# Nanobody substitutions against a SOUL heme-binding protein

The target was a SOUL heme-binding protein from Chlorobiaceae, or possibly one domain of it. The site combined a helical surface of aromatic and small residues with neighbouring loops rich in proline. All the structures and binding effects described here were computed, and none was measured.

Target sequence: MSGFLLAGCSVVGKRSADEPSFTLQKKDGVFEVRHYGRTVYAETVVDGAYAKTSGVAFSRLAGYIFGKNRAKQKIPMTAPVLQEPVSLKIPMTAPVLQEKKGDGWLMSFVMPDGSRLETLPEPLDPAVKLREAEGRSVAVIGYAGLHSEKNIRKYAGLLKEWIGKKGYRAISEPRAASYDPPWTIPFLRRNEVQIDVE

Starting nanobody: EVQLVESGGGLVQAGGSLRLSCAASGSISNFVILGWYRQAPGKQRVVVASIFSDGYTKYSNSVKGRFTISRDNAKNTVYLQMNSLKPEDTAVYYCWLLSPRGYQYWGQGTQVTVSS

Co-folded model of the target and the binder:
Amino acid sequence: MSGFLLAGCSVVGKRSADEPSFTLQKKDGVFEVRHYGRTVYAETVVDGAYAKTSGVAFSRLAGYIFGKNRAKQKIPMTAPVLQEPVSLKIPMTAPVLQEKKGDGWLMSFVMPDGSRLETLPEPLDPAVKLREAEGRSVAVIGYAGLHSEKNIRKYAGLLKEWIGKKGYRAISEPRAASYDPPWTIPFLRRNEVQIDVE
Amino acid sequence: EVQLVESGGGLVQAGGSLRLSCAASGSISNFVILGWYRQAPGKQRVVVASIFSDGYTKYSNSVKGRFTISRDNAKNTVYLQMNSLKPEDTAVYYCWLLSPRGYQYWGQGTQVTVSS
């Protein structure tokens, strides 16, 4: 047992990130359909191959959640000026999402439950965008193994087949979901491919 | 895999200066964020200064204009130059690094005490 891990961010043998809330609509082994409510993402697109783009994308989004942002709200002139204000740090949630976009890849961080566009701080990096998604049903296939473009393609194929068999209709492209953000300890790792459905 | 060792803390009179160093056991050139946090007695640990991979720096309002974060990739070292020190700056100062794989690394801390 190691007691040196940071409070609220990562611990040995414990989950270090919150997950978006959902209602389970269907479960069939490794397949699920979930309903997610309104969700805000911080996203960036990097042109290039999967292996070459993910580091740049991560750096941009980590910058945003760790302080490359500015508050949207106006500060009243009478508000006290704190001598040592806590830097606004947004908790990173699981999963990190990745999706093929044209000649590149989109990476998305899921903002905490209850986040709204109007209350989240503005990104300082113009390559980082905030996007709000409405409630939606999401088909999911879980898998273990390497988080790779080949596996993403394999499991997206299996998921599309299952969606058709169950009478759902795919309404989005596949996206990979990694629940092992880089500061999550290894045995909490799990992978998914997700597709929005109706 | 990266170990961080802070040095340069100590006792100093108000108005004085200190330079903190954080020596890393490996390369820091590809880290996403390099930073300093501090924890005053009875308080929570808070960010003081950050330097991002693109060179952007951010400071807490309480130290802005007095403290400067910098890095020397050749020496694998992060610095915090602290000028015009105040008794309110008394704290344990911690080096913090975020790797491109998202691992957070913390030093053991170095005590800074500013006497009035």
């Amino acid at each position: 047992m190691s007691g040196f891990l940071l409070a609220g961010c990562s611990v040995v043998g414990k989950r270090s990130a919150d997950e978006p809330s959902f209602t389970l609509q269907k479960k069939d082994g490794v397949f699920e359909v979930r309903h997610y409510g309104r969700t805000v993402y911080a996203e960036t697109v990097v042109d290039g191959a999967y292996a070459k783009t993910s580091g740049v994308a991560f750096s941009r989004l980590a910058g945003y959640i760790f302080g490359k942002n500015r508050a949207k709200q106006k500060i009243p002139m009478t508000a006290p000026v704190l001598q040592e204000p806590v830097s606004l740090k947004i908790p990173m949630t699981a999963p990190v999402l990745q999706e093929k976009k044209g000649d590149g890849w989109l990476m998305s961080f899921v903002m905490p439950d209850g986040s709204r566009l109007e209350t989240l701080p503005e990104p300082l990096d113009p390559a980082v965008k905030l996007r709000e998604a409405e409630g939606r049903s999401v088909a999911v296939i879980g898998y273990a193994g390497l988080h790779s473009e080949k596996n993403i393609r394999k499991y997206a194929g299996l998921l599309k087949e299952w969606i058709g068999k169950k009478g759902y209709r795919a309404i989005s492209e596949p996206r990979a979901a990694s629940y092992d953000p880089p500061w999550t300890i290894p045995f909490l790792r799990r992978n998914e491919v997700q597709i929005d459905v109706e | 895999e990266v170990q961080l060792v802070e040095s340069g803390g100590g006792l100093v009179q108000a108005g004085g200066s200190l330079r903190l160093s954080c020596a890393a056991s490996g390369s820091i050139s590809n880290f996403v964020i390099l930073g300093w946090y501090r924890q005053a007695p009875g308080k929570q640990r808070v960010v003081v200064a950050s330097i991002f991979s693109d060179g952007y720096t951010k400071y807490s309002n309480s130290v802005k204009g007095r403290f400067t974060i910098s890095r020397d990739n050749a020496k694998n070292t992060v610095y915090l130059q602290m000028n015009s020190l105040k008794p309110e700056d008394t704290a344990v100062y911690y080096c913090w690094l975020l790797s491109p794989r998202g691992y957070q690394y913390w030093g053991q801390g170095t005590q800074v005490t500013v006497s009035s």

Residues are numbered sequentially along each chain, without an antibody numbering scheme.

1. The first mutant had methionine in place of Leu98 and isoleucine in place of Gly102, both in CDR3. Leu98 had rested on the target's Phe66, while Gly102 had grazed its Phe58 and Trp183. The mutant ranked lower than the starting design. No reliable pose emerged, and either substitution could have been responsible.

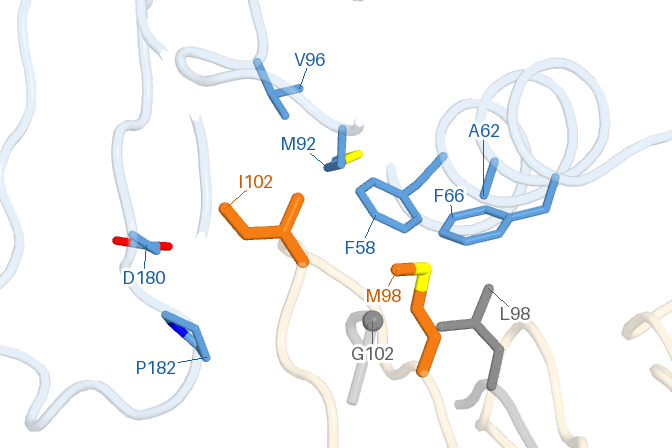
Methionine at 98 and isoleucine at 102 near target Phe58, Phe66 and Met92, with old side chains gray, new ones orange and target residues blue. Each close-up shows one of several predicted models, with close polar atoms joined by dashes; a bond that most other predictions lack is treated as absent in the text.

2. Lysine went in place of Asp54 in CDR2, and tyrosine in place of Leu98. The aspartate had formed a salt bridge with target Lys68, and the leucine had touched target Phe66. Predicted affinity was far lower, with no settled pose. Swapping an attraction for two facing positive charges was a plausible cause, though tyrosine's bulk may also have mattered.

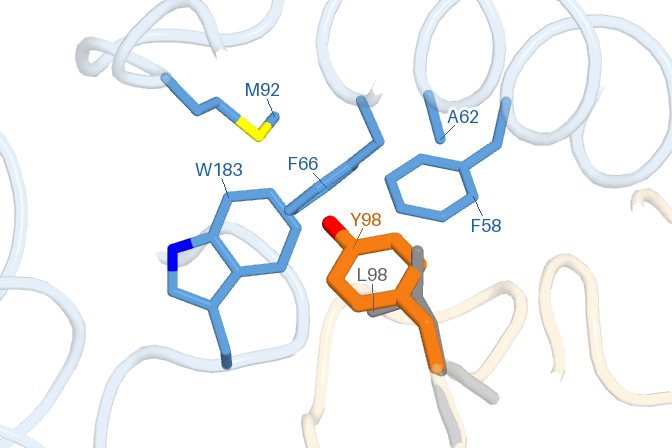
Tyrosine at 98, laid onto the earlier pose, near target Phe58, Ala62 and Phe66.

3. This mutant carried leucine in place of Lys58 in CDR2 and glutamine in place of Tyr103 in CDR3. The lysine had lain against target Gly67, the tyrosine against target Pro182 and Trp183. The modelled interface improved greatly, making this the best design so far. Leucine reached both Gly67 and Ser87 on the target, while glutamine kept only Trp183. Removing a positive charge near target Lys68 may have helped, but the two effects could not be separated.

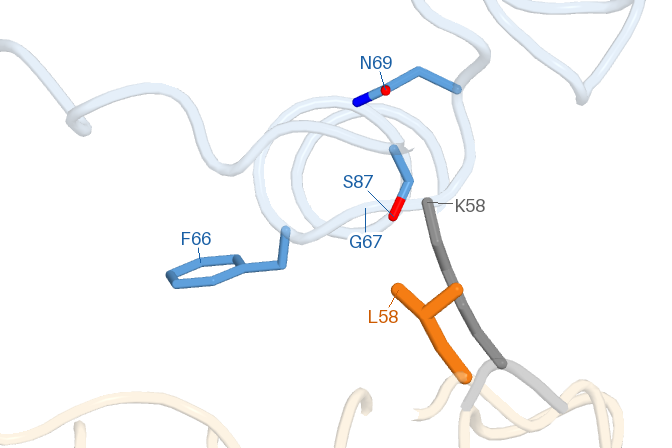
Leucine at 58 beside target Phe66, Gly67 and Ser87.

4. Next came tyrosine in place of Asp54, the partner of target Lys68, and proline in place of Arg101, which now leaned on target Pro182. The pair was predicted to weaken binding severely, and its placement was uncertain. Tyrosine could not supply the negative charge, and proline may have constrained CDR3.

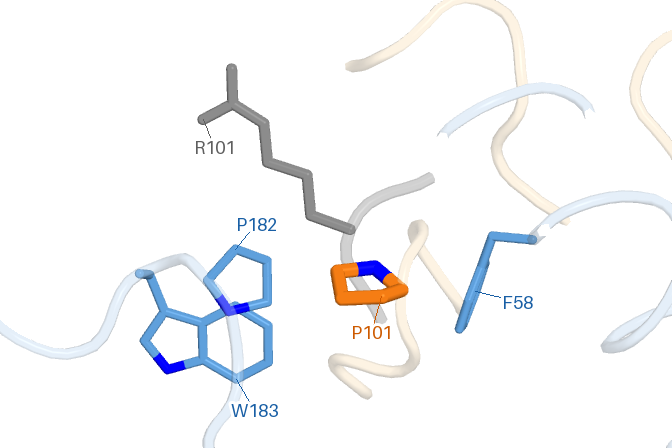
Proline at 101, laid onto the earlier pose, near target Pro182 and Trp183.

5. Phenylalanine was tried in place of Leu98, with methionine in place of Gly102. Leucine had contacted target Phe58 and Phe66, and glycine had skimmed target Phe58 and Trp183. The mutant ranked lower. Phenylalanine added target Ala62, and methionine met target Phe58, Met92 and Pro181, but the pose shifted. The extra bulk may have displaced the nanobody from a better fit.

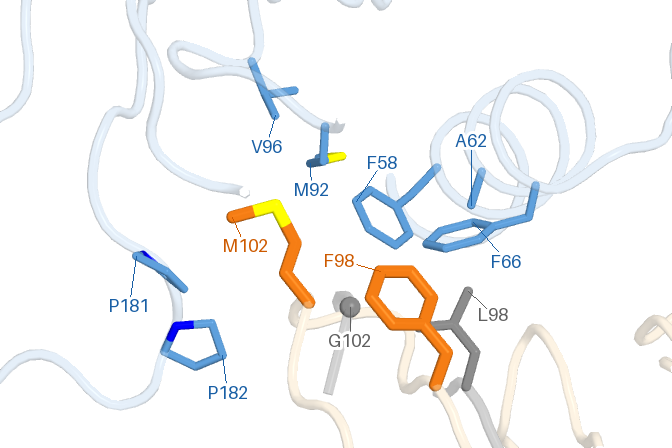
Phenylalanine at 98 and methionine at 102 among target Phe58, Ala62, Phe66, Met92 and Pro181.

6. Glutamine in place of Leu98 accompanied isoleucine in place of Ser99. The leucine had sat against target Phe58 and Phe66, whereas the serine had only brushed Phe58. Predicted affinity was much lower, and no convincing pose was found. A polar amide probably suited those aromatic rings poorly, although isoleucine could have shared the blame.

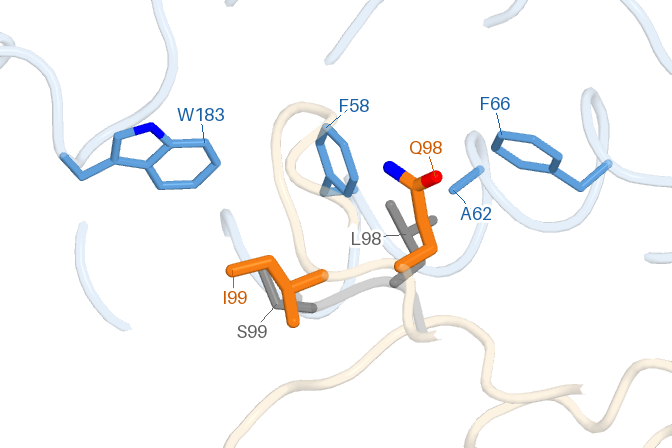
Glutamine at 98 and isoleucine at 99 near target Phe58 and Phe66.

7. This mutant had leucine in place of Arg101, which touched target Pro182, and the original tyrosine in place of Gln103, which touched target Trp183. The modelled interface deteriorated. Tyrosine regained Pro182, but the new leucine scarcely reached it, the pose moved, and the nanobody's Leu58 lost target Ser87. Together with the third mutant, this hinted that glutamine suited position 103 better.

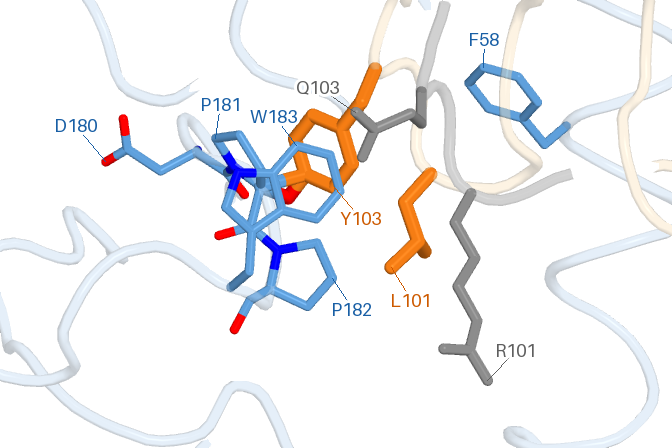
Leucine at 101 and tyrosine at 103 beside target Pro182 and Trp183.

8. Asparagine went in place of Ser99 and glutamine in place of Pro100. Both old residues had grazed target Phe58, and the proline also target Gly55. The mutant ranked higher and became the best design so far. Asparagine still only brushed Phe58, while glutamine settled against Gly55, and the nanobody's Leu58 let go of target Ser87. Removing proline may have freed the loop to approach the helix, though neither substitution was tested alone.

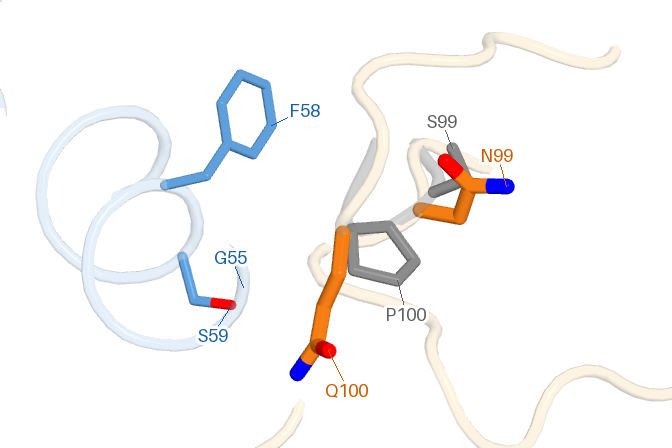
Asparagine at 99 and glutamine at 100 near target Gly55, Phe58 and Ser59.

9. Arginine in place of Ile33 in CDR1 was paired with aspartate in place of Leu58. The old residues had covered target Phe66 and Gly67, respectively. The modelled interface deteriorated sharply, leaving no dependable pose. Burying charged groups against this nonpolar patch would probably have been costly.

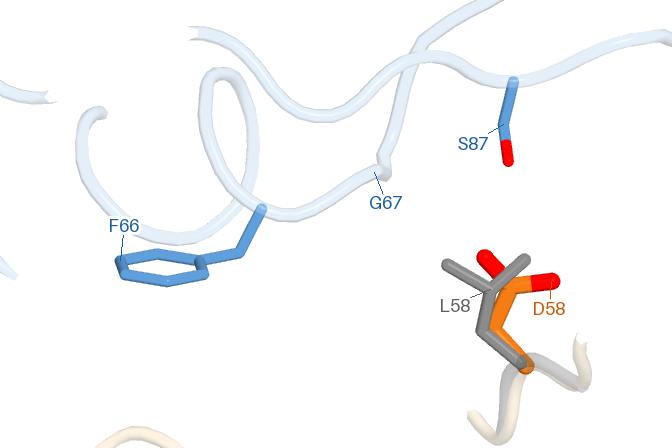
Aspartate at 58, laid onto the earlier pose, near target Phe66 and Gly67.

10. Valine was put in place of Asp54, which paired with target Lys68, and methionine in place of Asn99, which lightly touched target Phe58. The mutant ranked far lower and could not be placed with confidence. Loss of the salt bridge was again a likely contributor, and position 99 may also have disfavored hydrophobic residues.

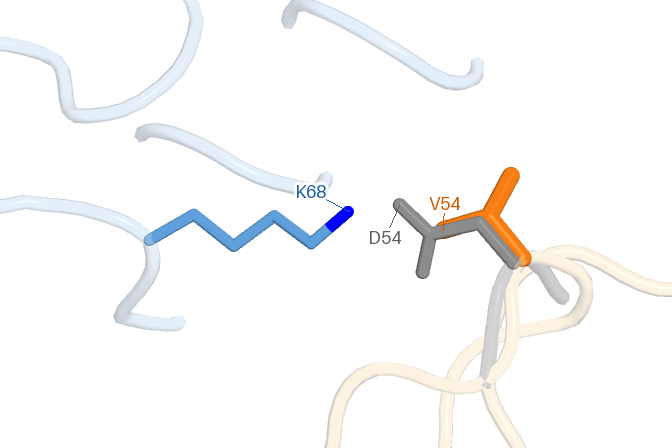
Valine at 54, laid onto the earlier pose, facing target Lys68.

11. Here valine stood in place of Leu58 and histidine in place of Arg101, whose contacts had been target Gly67 and Pro182, respectively. Predicted affinity was essentially unchanged, and the best design so far was retained. Valine kept Gly67, while histidine only grazed Pro182. Both positions seemed to allow some variation.

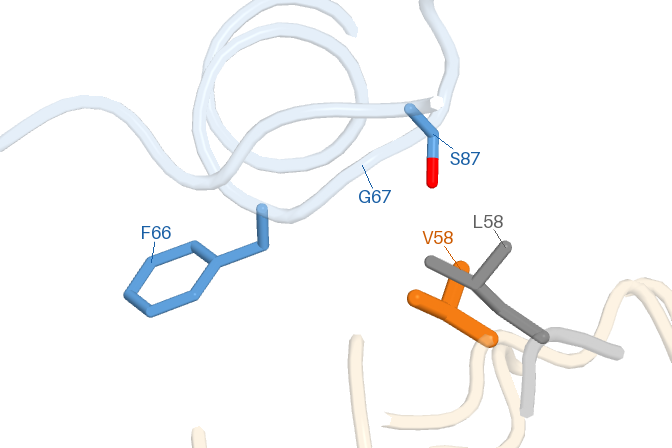
Valine at 58 beside target Phe66 and Gly67.

12. Glycine in place of Phe52 and serine in place of Asp54 both altered CDR2. The ring had lain across target Gly63, Phe66 and Lys68, with the aspartate bridging to that lysine. The substitutions were predicted to weaken binding greatly, and the pose was unresolved. They probably removed both the packing and the charge pairing around Lys68.

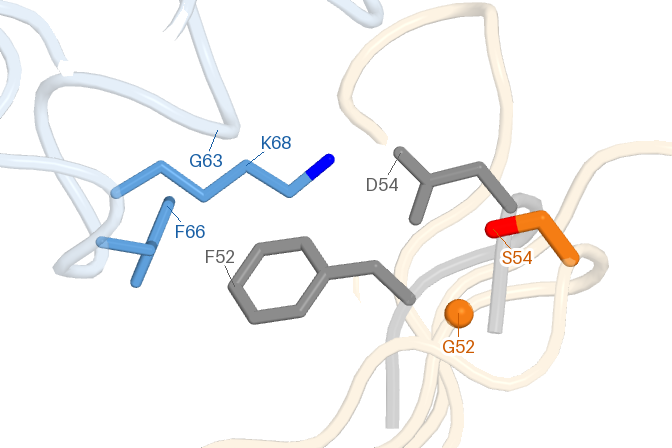
Glycine at 52 and serine at 54, laid onto the earlier pose, near target Gly63, Phe66 and Lys68.

13. This mutant combined valine in place of Ile33 with asparagine in place of Phe52. Both old residues had touched target Phe66, and Phe52 also target Gly63 and Lys68. It ranked far lower, without a trustworthy pose. The smaller side chains may have left Phe66 poorly covered.

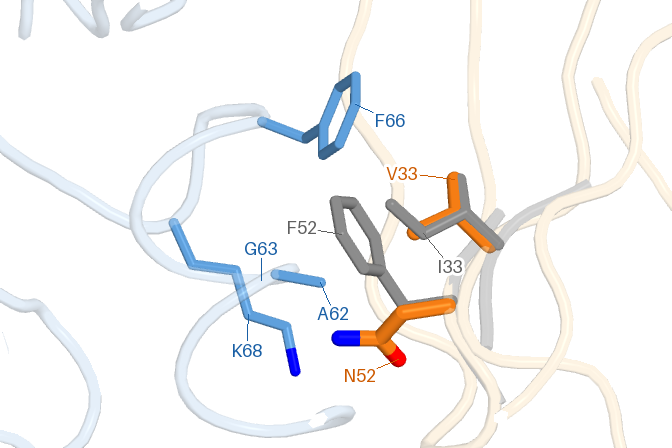
Valine at 33 and asparagine at 52, laid onto the earlier pose, near target Gly63, Phe66 and Lys68.

14. Valine went in place of Phe52, which spanned target Gly63, Phe66 and Lys68, and threonine in place of Gly102, which skimmed target Phe58 and Trp183. Predicted affinity was far lower, and the binding position was unclear. Valine presumably lacked the ring's reach, while threonine, like isoleucine earlier, branched close to the backbone and may have crowded position 102.

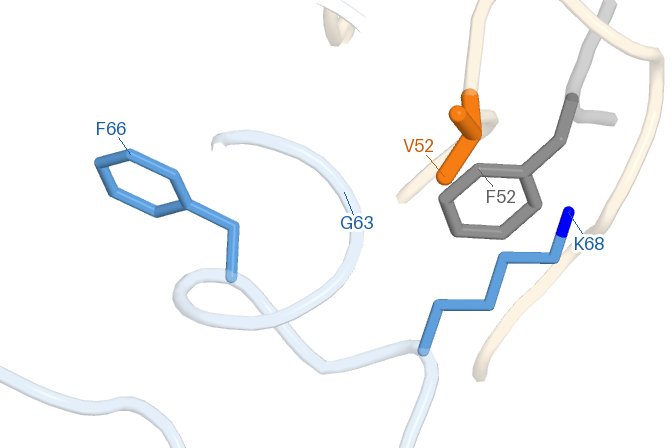
Valine at 52 near target Gly63, Phe66 and Lys68.

15. Aspartate in place of Phe52 came with tryptophan in place of Gln103. The phenylalanine had covered target Gly63, Phe66 and Lys68, and the glutamine had met target Trp183. The modelled interface deteriorated badly, with no reliable pose. A negative charge near Lys68 apparently could not make up for the lost ring, the added bulk at 103, or both.

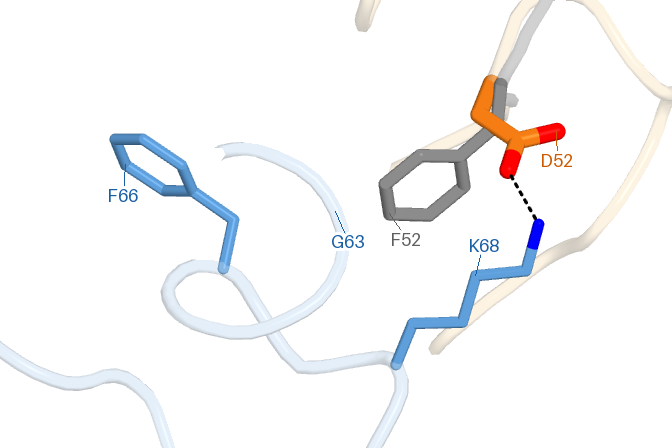
Aspartate at 52 near target Gly63, Phe66 and Lys68.

16. Leucine was introduced in place of Val32 in CDR1 and in place of Gln100, which had contacted target Ser59 and Gly55, respectively. The mutant ranked much lower. Leu32 added target Phe58, while Leu100 lost Gly55 and only brushed target Phe58 and Ser59. A poorer fit against the helix was possible, but the contacts did not explain so large a drop.

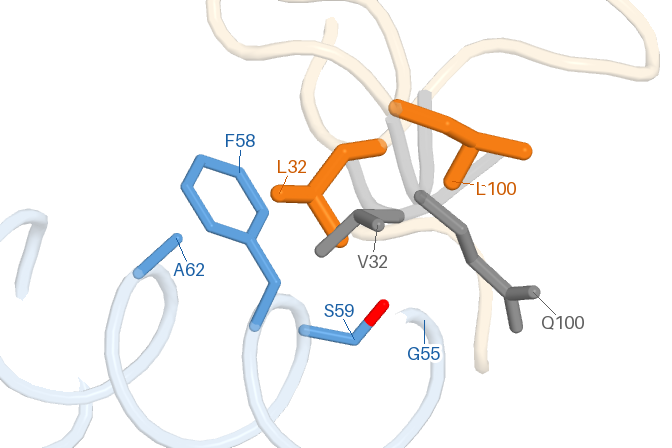
Leucines at 32 and 100 near target Gly55, Phe58 and Ser59.

17. Methionine went in place of Arg101, which rested on target Pro182, and asparagine in place of Gly102, which grazed target Phe58 and Trp183. The pair was predicted to strengthen binding and was kept. Met101 held Pro182 and gained a backbone hydrogen bond to Trp183, while Asn102 nestled against target Phe58 and Met92. The loop probably fitted more closely, though neither substitution could be credited alone.

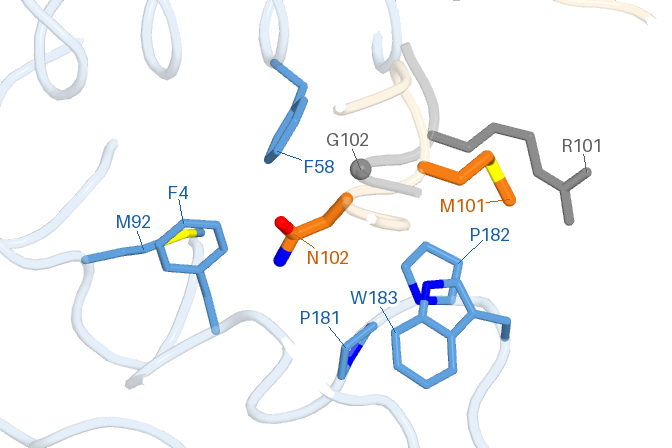
Methionine at 101 and asparagine at 102 among target Phe58, Met92, Pro182 and Trp183.

That mutant was the best overall, ranking far above the start with a confidently predicted interface. It carried Leu58, Asn99, Gln100, Met101, Asn102 and Gln103. In its model, Gln100 also hydrogen-bonded to target Ser59, and the framework's Lys64 formed a salt bridge with target Glu84.

Final nanobody: EVQLVESGGGLVQAGGSLRLSCAASGSISNFVILGWYRQAPGKQRVVVASIFSDGYTLYSNSVKGRFTISRDNAKNTVYLQMNSLKPEDTAVYYCWLLNQMNQQYWGQGTQVTVSS

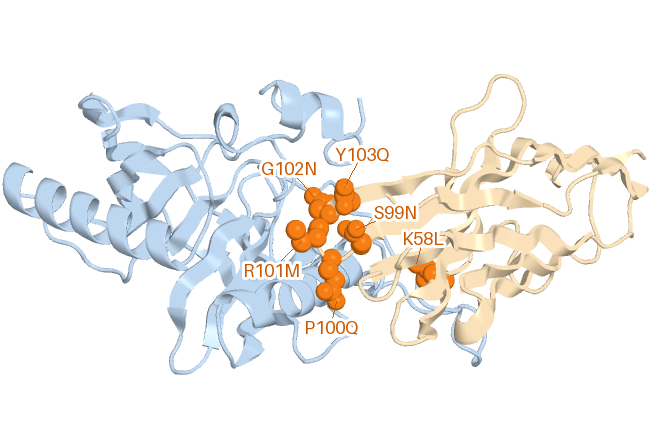
The final complex, with the target pale blue, the nanobody pale orange and side chains that differ from the start as orange spheres.

Because substitutions came in pairs, the preferences at single positions remain inferences. The predictions favor a nonpolar cover for target Phe66, made by the nanobody's Ile33, Phe52, Trp96 and Leu98, with Val32 against target Ser59. They favor an acidic Asp54 facing target Lys68, with Tyr56 alongside, and leucine or valine at 58 over target Gly67. In CDR3 they favor amide side chains at 99, 100, 102 and 103, and methionine at 101 beside target Pro182. They disfavor replacing Phe52, Asp54 or Leu98, putting charges against the Phe66 patch, and using isoleucine or threonine at 102 or large rings at 103.